# Side-chain replacements in a minibinder against Arabidopsis replication protein A 14 kDa subunit A

The surface that the binder covers on its target, replication protein A 14 kDa subunit A of Arabidopsis thaliana, is a patch of phenylalanines and leucines with polar and charged residues around it. It spans several strands and the largely helical C-terminal region. The binder has 75 residues and meets this surface with two helices.

Target sequence: MDTSSPSAFVNGALLRRFIGQKVRTVIQVTGSEIGSVVGKSTDDLQIVVRGSSPPSPLTTYLEVIGIAESDNAIRAETWTNFGNTFDTQNYNELCKLANGEFKHLFI

Starting binder sequence: GEAEKQRTLRELRELREEVKAEFRRFKRKYERSMEEHKGSKKKQKEYRLVYSLFKSFTDFQLRYIKNEIAEAEAQ

In silico complex, binder last:
């Protein structure tokens, strides 16, 4: 899909800062329903991802790019399976730096 | 079927190229920042950390996409 517009790297704690904006996050899938996927952010907060056509089957870790709808919900534009292992600590540190004084590297 | 397989492969290859392009844009900005701060060891260390984290994430993405392409081609 098109990534020409930057998407902010977020985890659960950061999501509320980007409501209405394009975000990128990784979740650990805990459930799925028609129209949504529920999971745990890399910092252990619940995230609901809404949208059609998530990958089937889902892997444990899932990257989502979409529009933040609330402090715990994203409207998906792109879903990417990330397999069954993922370095969540590395991702949380990346989120912290990418949204601080180094954010100009990512725009 | 064959049509679905080729659509999947096209989408994966497009994603791969988008991930690579994002890293190239980041890397150009990173290199500019490293030159701009070459008089500051503290700043250079901070930028190198950001680089290593994003490169690790990017390398993970590319490895997973490569595996997905190989699986799709084998079907």

Every structure and effect described here comes from computational prediction, not measurement. Each trial makes replacements in the current lead, initially the starting binder, and is judged against it.

## Trial 1: Q6E+H37N+F60Y

The prediction for Q6E+H37N+F60Y is essentially unchanged binding, so the starting binder remains the current lead. Binder positions 6 and 37 have no lasting contact with the target before or after. On the second helix, Tyr60 keeps the packing of Phe60 against target Phe82 and Phe86 and adds hydrogen bonds to the backbone of target Phe82 and Thr85, without evident benefit.

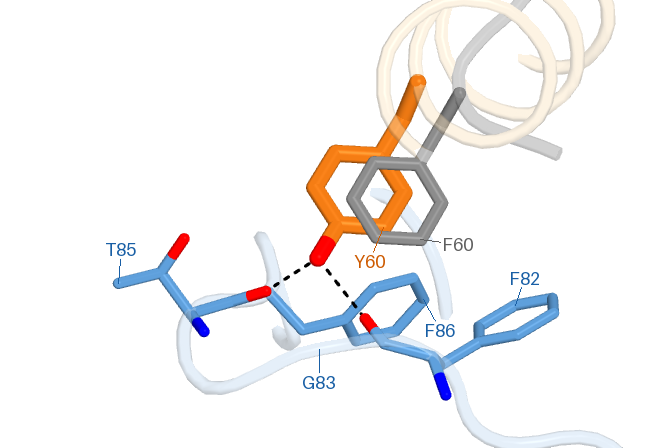
F60Y beside target Phe82, Thr85 and Phe86, with the old side chain gray, the new one orange and target residues blue. Each close-up shows one of several predicted models, with close polar atoms joined by dashes; the text counts only contacts that most of the models share.

## Trial 2: Y30L+K43R

The binder bearing Y30L+K43R is predicted to underperform the current lead and is set aside. Leu30 rests against target Leu105, which Tyr30 only grazed, and Arg43 preserves the salt bridge to target Glu101. Binder Tyr47, however, loses its hydrogen bond and packing with target His104, an indirect change that may account for the decline.

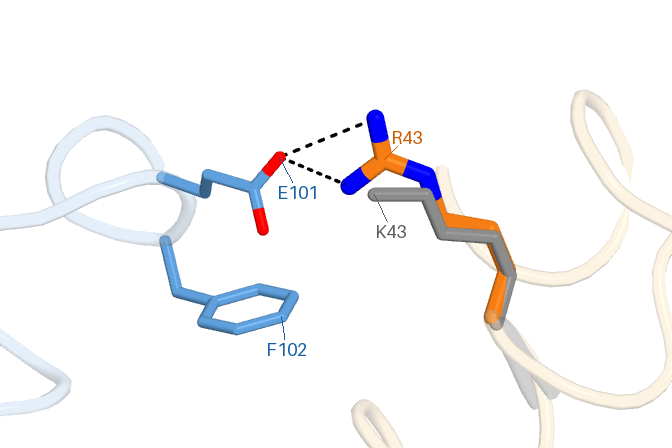
K43R with target Glu101 and Phe102.

## Trial 3: E18D+F60H

For E18D+F60H, the computed consequence for complex formation is negligible. On the first helix, the shorter Asp18 only brushes target Met1, against which Glu18 packed. His60, like tyrosine, keeps a ring against target Phe82 and Phe86 while hydrogen bonding to the nearby backbone. Neither replacement is kept.

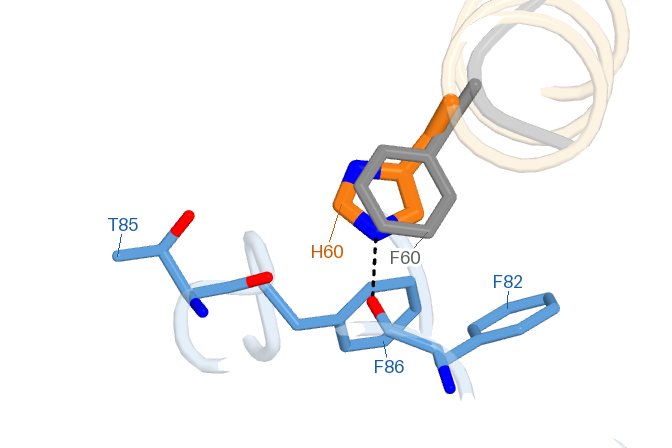
F60H with target Phe82, Thr85 and Phe86.

## Trial 4: L15V+E18M

Carrying L15V+E18M, the binder forms a modelled interaction about as strong as that of the current lead, which stays. Binder position 15 remains at the fringe of the interface, and Met18 lies against target Thr3 where Glu18 met target Met1. The target's N-terminus may be too mobile for such exchanges to matter.

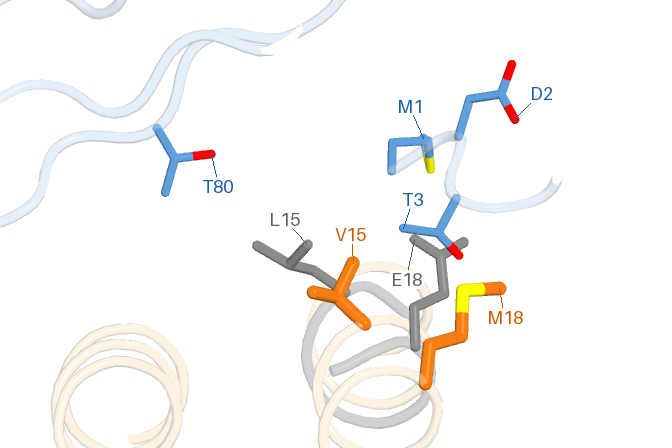
L15V+E18M with target Met1, Asp2, Thr3 and Thr80.

## Trial 5: L49H+Q61Y

Calculations indicate that L49H+Q61Y favors complex formation, and this variant becomes the current lead. Tyr61 retains the hydrogen bond of Gln61 to target Glu63 and its contact with target Phe82, and also packs against target Glu63 and Thr80. His49 largely gives up the contact of Leu49 with target Leu97. A ring that covers more of the strands while still offering a hydrogen bond is the likelier source of the gain, although neither replacement is tested alone.

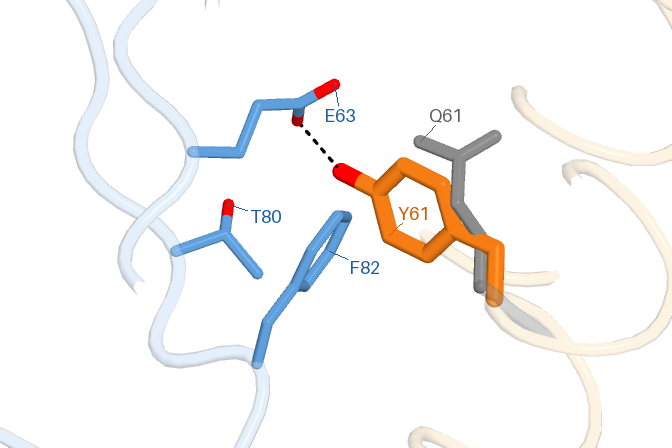
Q61Y with target Glu63, Thr80 and Phe82.

## Trial 6: E18D+E68N

With E18D+E68N, predicted binding stays put, as does the current lead. Both glutamates had little or no contact, whereas Asp18 hydrogen bonds to target Thr3 and the backbone of Ser4, and Asn68 to the backbone of target Asn81. Losses elsewhere, including the bond from binder Ser33 to target His104, may offset these additions.

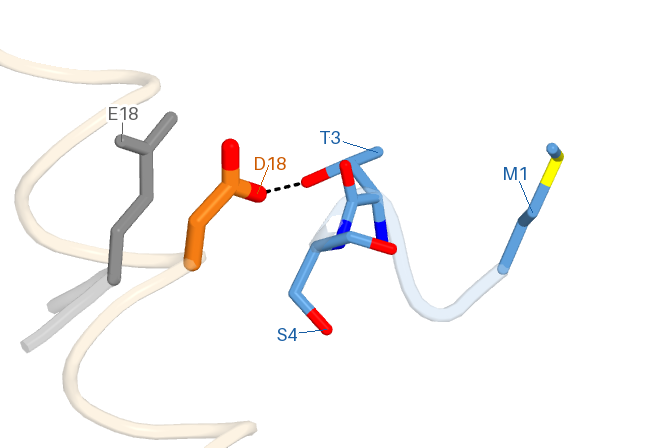
E18D with target Met1, Thr3 and Ser4.

## Trial 7: V50R+S56N

The prediction for V50R+S56N is far weaker binding, and the pair is dropped. Binder Val50 sits among target Leu97, Phe102, Leu105 and Phe106. Arg50 no longer reaches Phe106 and brings a long, charged side chain into this nonpolar cluster. The cost of stripping water from that charge probably outweighs the new hydrogen bond from Asn56 to target Asn90.

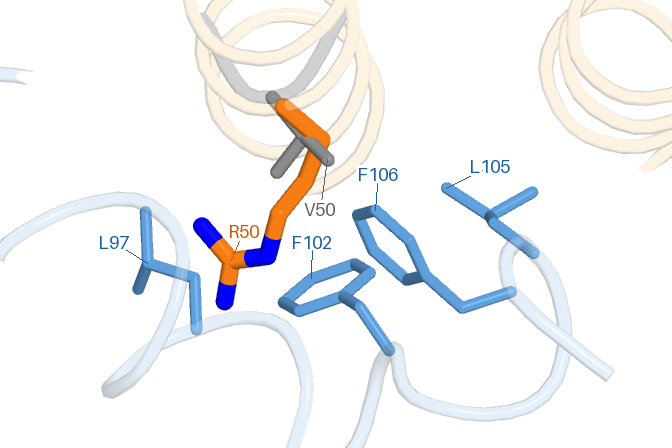
V50R with target Leu97, Phe102, Leu105 and Phe106.

## Trial 8: L15N+E18D

The binder bearing L15N+E18D is expected to perform like the current lead and is not adopted. Asn15 is as peripheral as Leu15, while Asp18 gains hydrogen bonds with target Met1 and Thr3. Extra polar contacts at the target's N-terminus again seem to count for little.

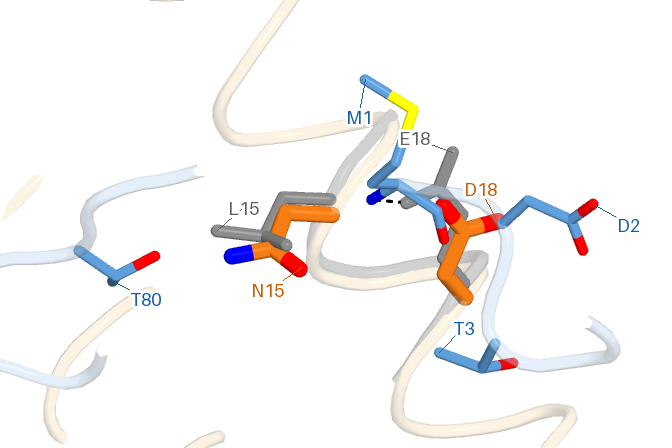
L15N+E18D with target Met1, Asp2, Thr3 and Thr80.

## Trial 9: E18F+F60H

For E18F+F60H, the computed consequence is a loss in binding, so the current lead stands. Phe18 only skims target Arg24, and His60 repeats its ring packing and backbone bonds from trial 3. Because F60H was tolerated there, suspicion falls on the hydrophobic Phe18, but the contacts offer no clear explanation.

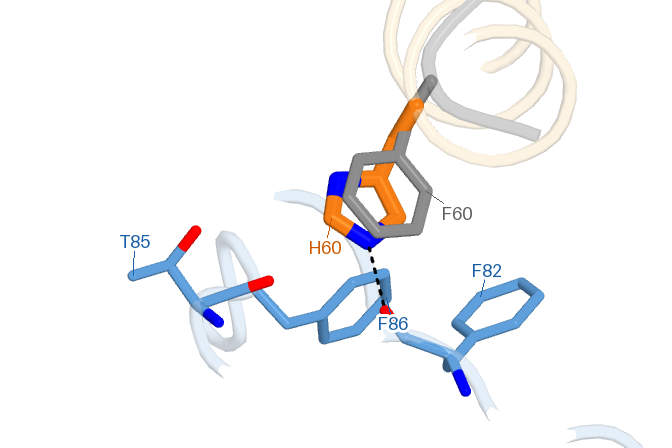
F60H beside target Phe82, Thr85 and Phe86.

## Trial 10: K43Y+F54L

Carrying K43Y+F54L, the binder forms a weaker modelled interaction than the current lead and is discarded. Tyr43 forfeits the salt bridge of Lys43 to target Glu101 and finds no other stable partner. Leu54 still meets target Phe9, Leu94 and Phe106, as Phe54 did. The lost charge pair is a plausible cause, though the two effects are not separated.

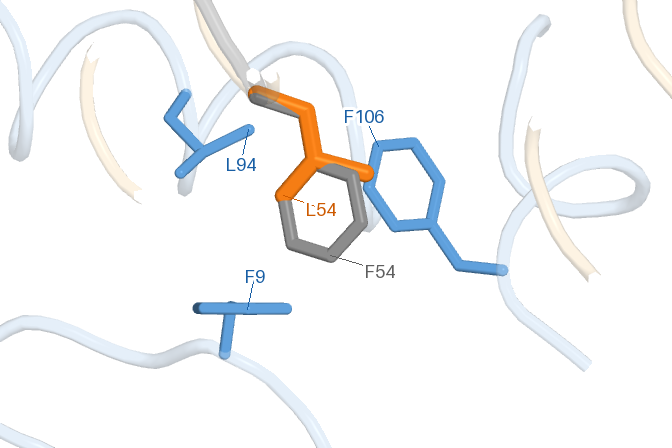
F54L with target Phe9, Leu94 and Phe106.

## Trial 11: S33V+F57W

Calculations indicate that S33V+F57W is roughly neutral toward complex formation, and it is not retained. Val33 trades the serine's hydrogen bond to target His104 for packing against target Leu105. Trp57 keeps the aromatic and leucine neighbors of Phe57 and extends to target Val26, suggesting that this pocket has room for a larger ring.

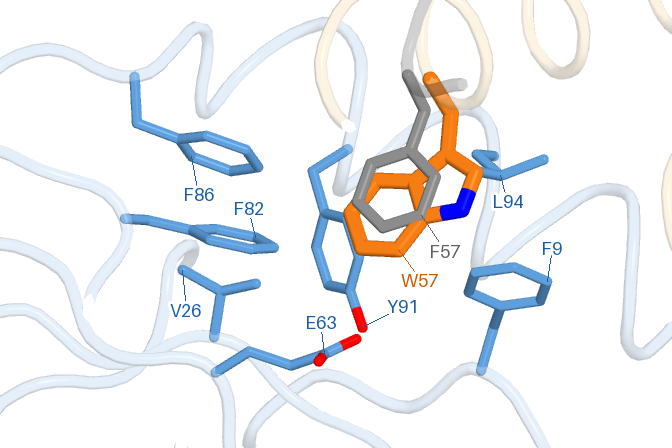
F57W with target Phe9, Val26, Phe82, Phe86, Tyr91 and Leu94.

## Trial 12: F26W+L53H

With F26W+L53H, predicted binding goes up, and both replacements enter the current lead. Trp26 stays against target Leu105 and Phe106 and hydrogen bonds to the Leu105 backbone, which a phenylalanine ring cannot do. His53 adds hydrogen bonds to target Asn90 and shifts its packing from target Leu94 to Leu97. Either combination of packing and polar contact could underlie the gain.

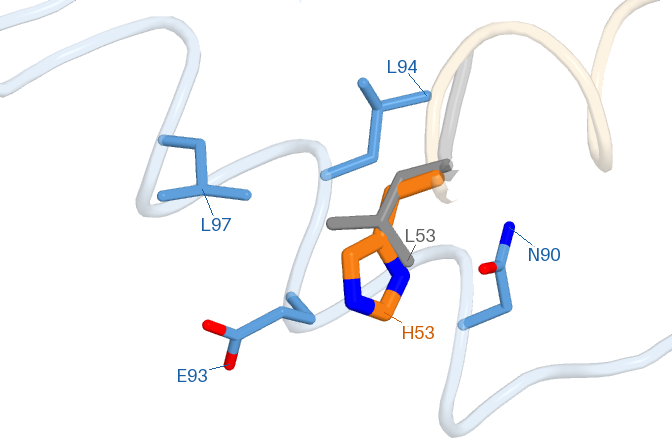
L53H with target Asn90, Glu93, Leu94 and Leu97.

## Trial 13: Y64Q+E71A

The prediction for Y64Q+E71A is little change in binding, leaving the current lead in place. Gln64 still touches target Phe82 but lacks the tyrosine's packing against target Asn81 and Gly83 and its bond to the Asn81 backbone. Binder position 71 stays clear of the target. The ring at position 64 thus appears dispensable.

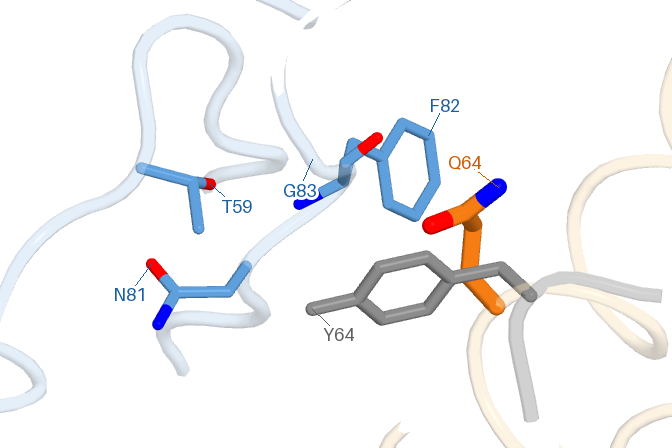
Y64Q with target Asn81, Phe82 and Gly83.

## Trial 14: L15N+H53V

The binder bearing L15N+H53V is predicted to perform like the current lead and does not displace it. Asn15 swaps packing against target Met1 for a bond to its backbone. Val53 loses the side-chain hydrogen bond to target Asn90, keeps the one from its own backbone, and regains target Leu94. Nonpolar packing may compensate for the missing bond.

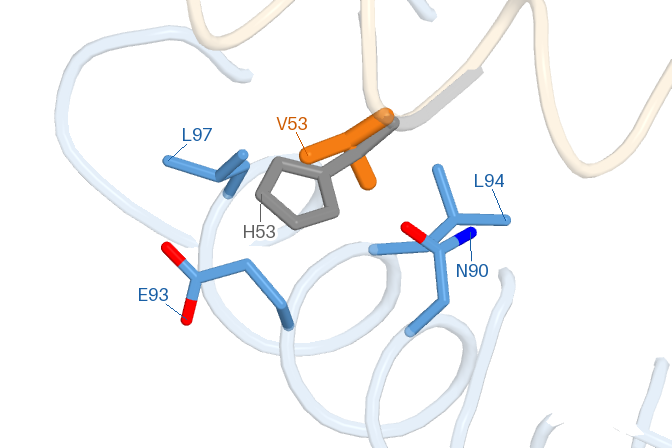
H53V with target Asn90, Glu93, Leu94 and Leu97.

## Trial 15: H53I+F57Y

For H53I+F57Y, the computed result is no appreciable difference in binding, and neither is carried forward. Ile53, like valine, reaches target Leu94 and gives up the histidine's side-chain bond. Tyr57 hydrogen bonds to target Arg24 and Glu63 but leaves target Phe86. Those bonds may simply repay the cost of burying a hydroxyl group.

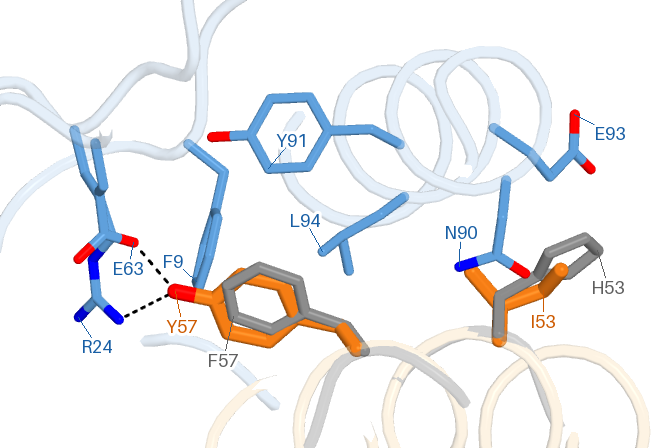
H53I+F57Y with target Phe9, Arg24, Glu63, Asn90, Tyr91, Glu93 and Leu94.

## Trial 16: V50W+F54N

Carrying V50W+F54N, the binder forms a far weaker modelled interaction than the current lead and is rejected. Polar Asn54 retains target Phe106 but loses target Phe9 and Leu94. Trp50 keeps the valine's partners and adds target Leu105, from which binder Trp26 comes away. Crowding at position 50, lost hydrophobic cover at position 54, or both could be responsible.

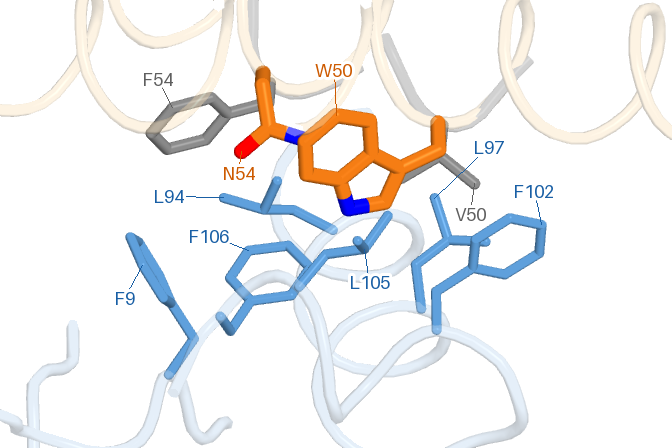
V50W+F54N with target Phe9, Leu94, Leu97, Phe102, Leu105 and Phe106.

## Trial 17: W26F+H53V+Y64S

Calculations indicate that W26F+H53V+Y64S slightly favors complex formation, making this the current lead. The restored Phe26 gives up the bond to the target Leu105 backbone, Val53 lies against target Glu93, Leu94 and Leu97, and Ser64 retains only target Phe82. Binder Val50 also recovers target Leu105. Hydrogen bonds are lost, so a better nonpolar fit may explain the small gain, which cannot be assigned to any one replacement.

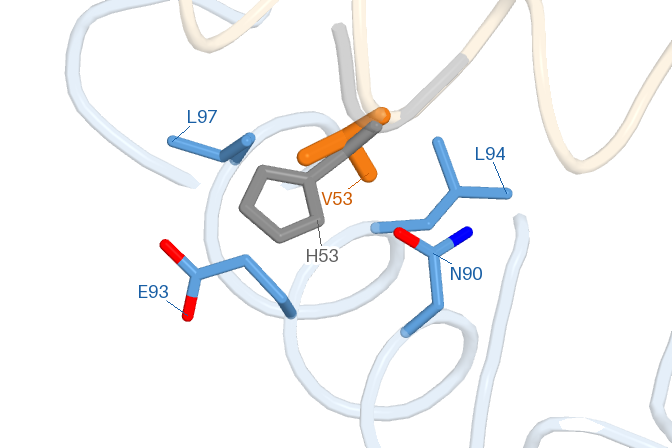
H53V beside target Asn90, Glu93, Leu94 and Leu97.

## Trial 18: E18H+F54L

With E18H+F54L, predicted binding holds steady and the current lead is unchanged. His18 hydrogen bonds to target Thr3, whereas Glu18 only grazed target Asp2. Leu54 again preserves the partners of phenylalanine. Its tolerance here points toward K43Y as the liability in trial 10, although the backgrounds differ.

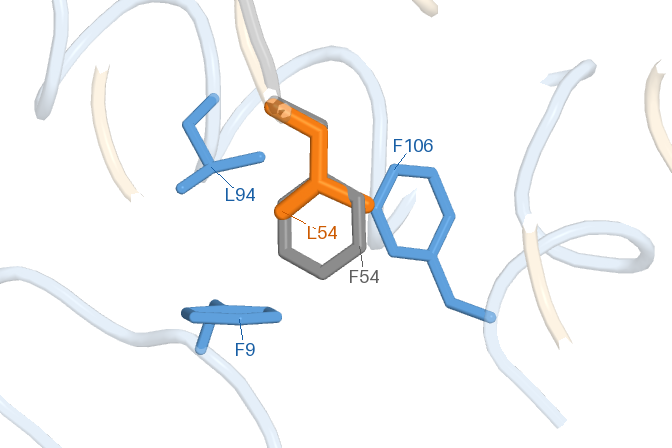
F54L beside target Phe9, Leu94 and Phe106.

## Trial 19: F54M+F60H

The prediction for F54M+F60H is about the same binding, and the pair is not kept. Met54 holds target Phe9 and Phe106 but loses target Leu94, while His60 keeps the ring contacts of Phe60 and bonds to the target Phe82 backbone. Position 54 seems to accept a nonpolar side chain without a ring.

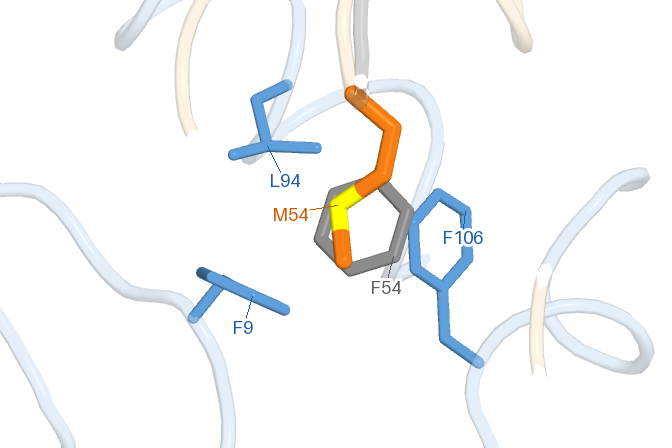
F54M with target Phe9, Leu94 and Phe106.

## The final design and what the target favors

The best design is that of trial 17, which differs from the start by L49H+L53V+Q61Y+Y64S. It is predicted to bind far better than the starting binder, and its interface is modelled with confidence.

Final binder sequence: GEAEKQRTLRELRELREEVKAEFRRFKRKYERSMEEHKGSKKKQKEYRHVYSVFKSFTDFYLRSIKNEIAEAEAQ

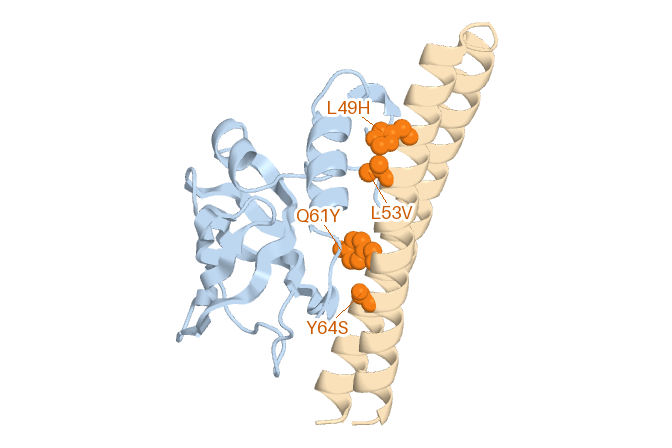
The final complex, with the target pale blue, the binder pale orange and side chains that differ from the start as orange spheres.

The predictions favor a nonpolar stripe along the binder's second helix. Compact Val50 fits among target Leu97, Phe102, Leu105 and Phe106. Position 54 takes phenylalanine, leucine or methionine against target Phe9 and Phe106, and positions 57 and 60 accept several aromatic rings near target Phe82. Tyr61, introduced together with His49, combines packing with a hydrogen bond to target Glu63. Position 53 tolerates valine, isoleucine or histidine, and position 64 can be small.

Around this stripe, the favored models place an aromatic binder residue 26 against target Leu105 and Phe106, binder Tyr47 against target His104, and binder Lys43 opposite target Glu101. Added hydrogen bonds to the target's N-terminus bring no evident reward. Although the replacements are never tested singly, the predictions argue against disturbing the Tyr47 and Lys43 contacts, and most strongly against charge or great bulk at position 50 and a small polar side chain at position 54.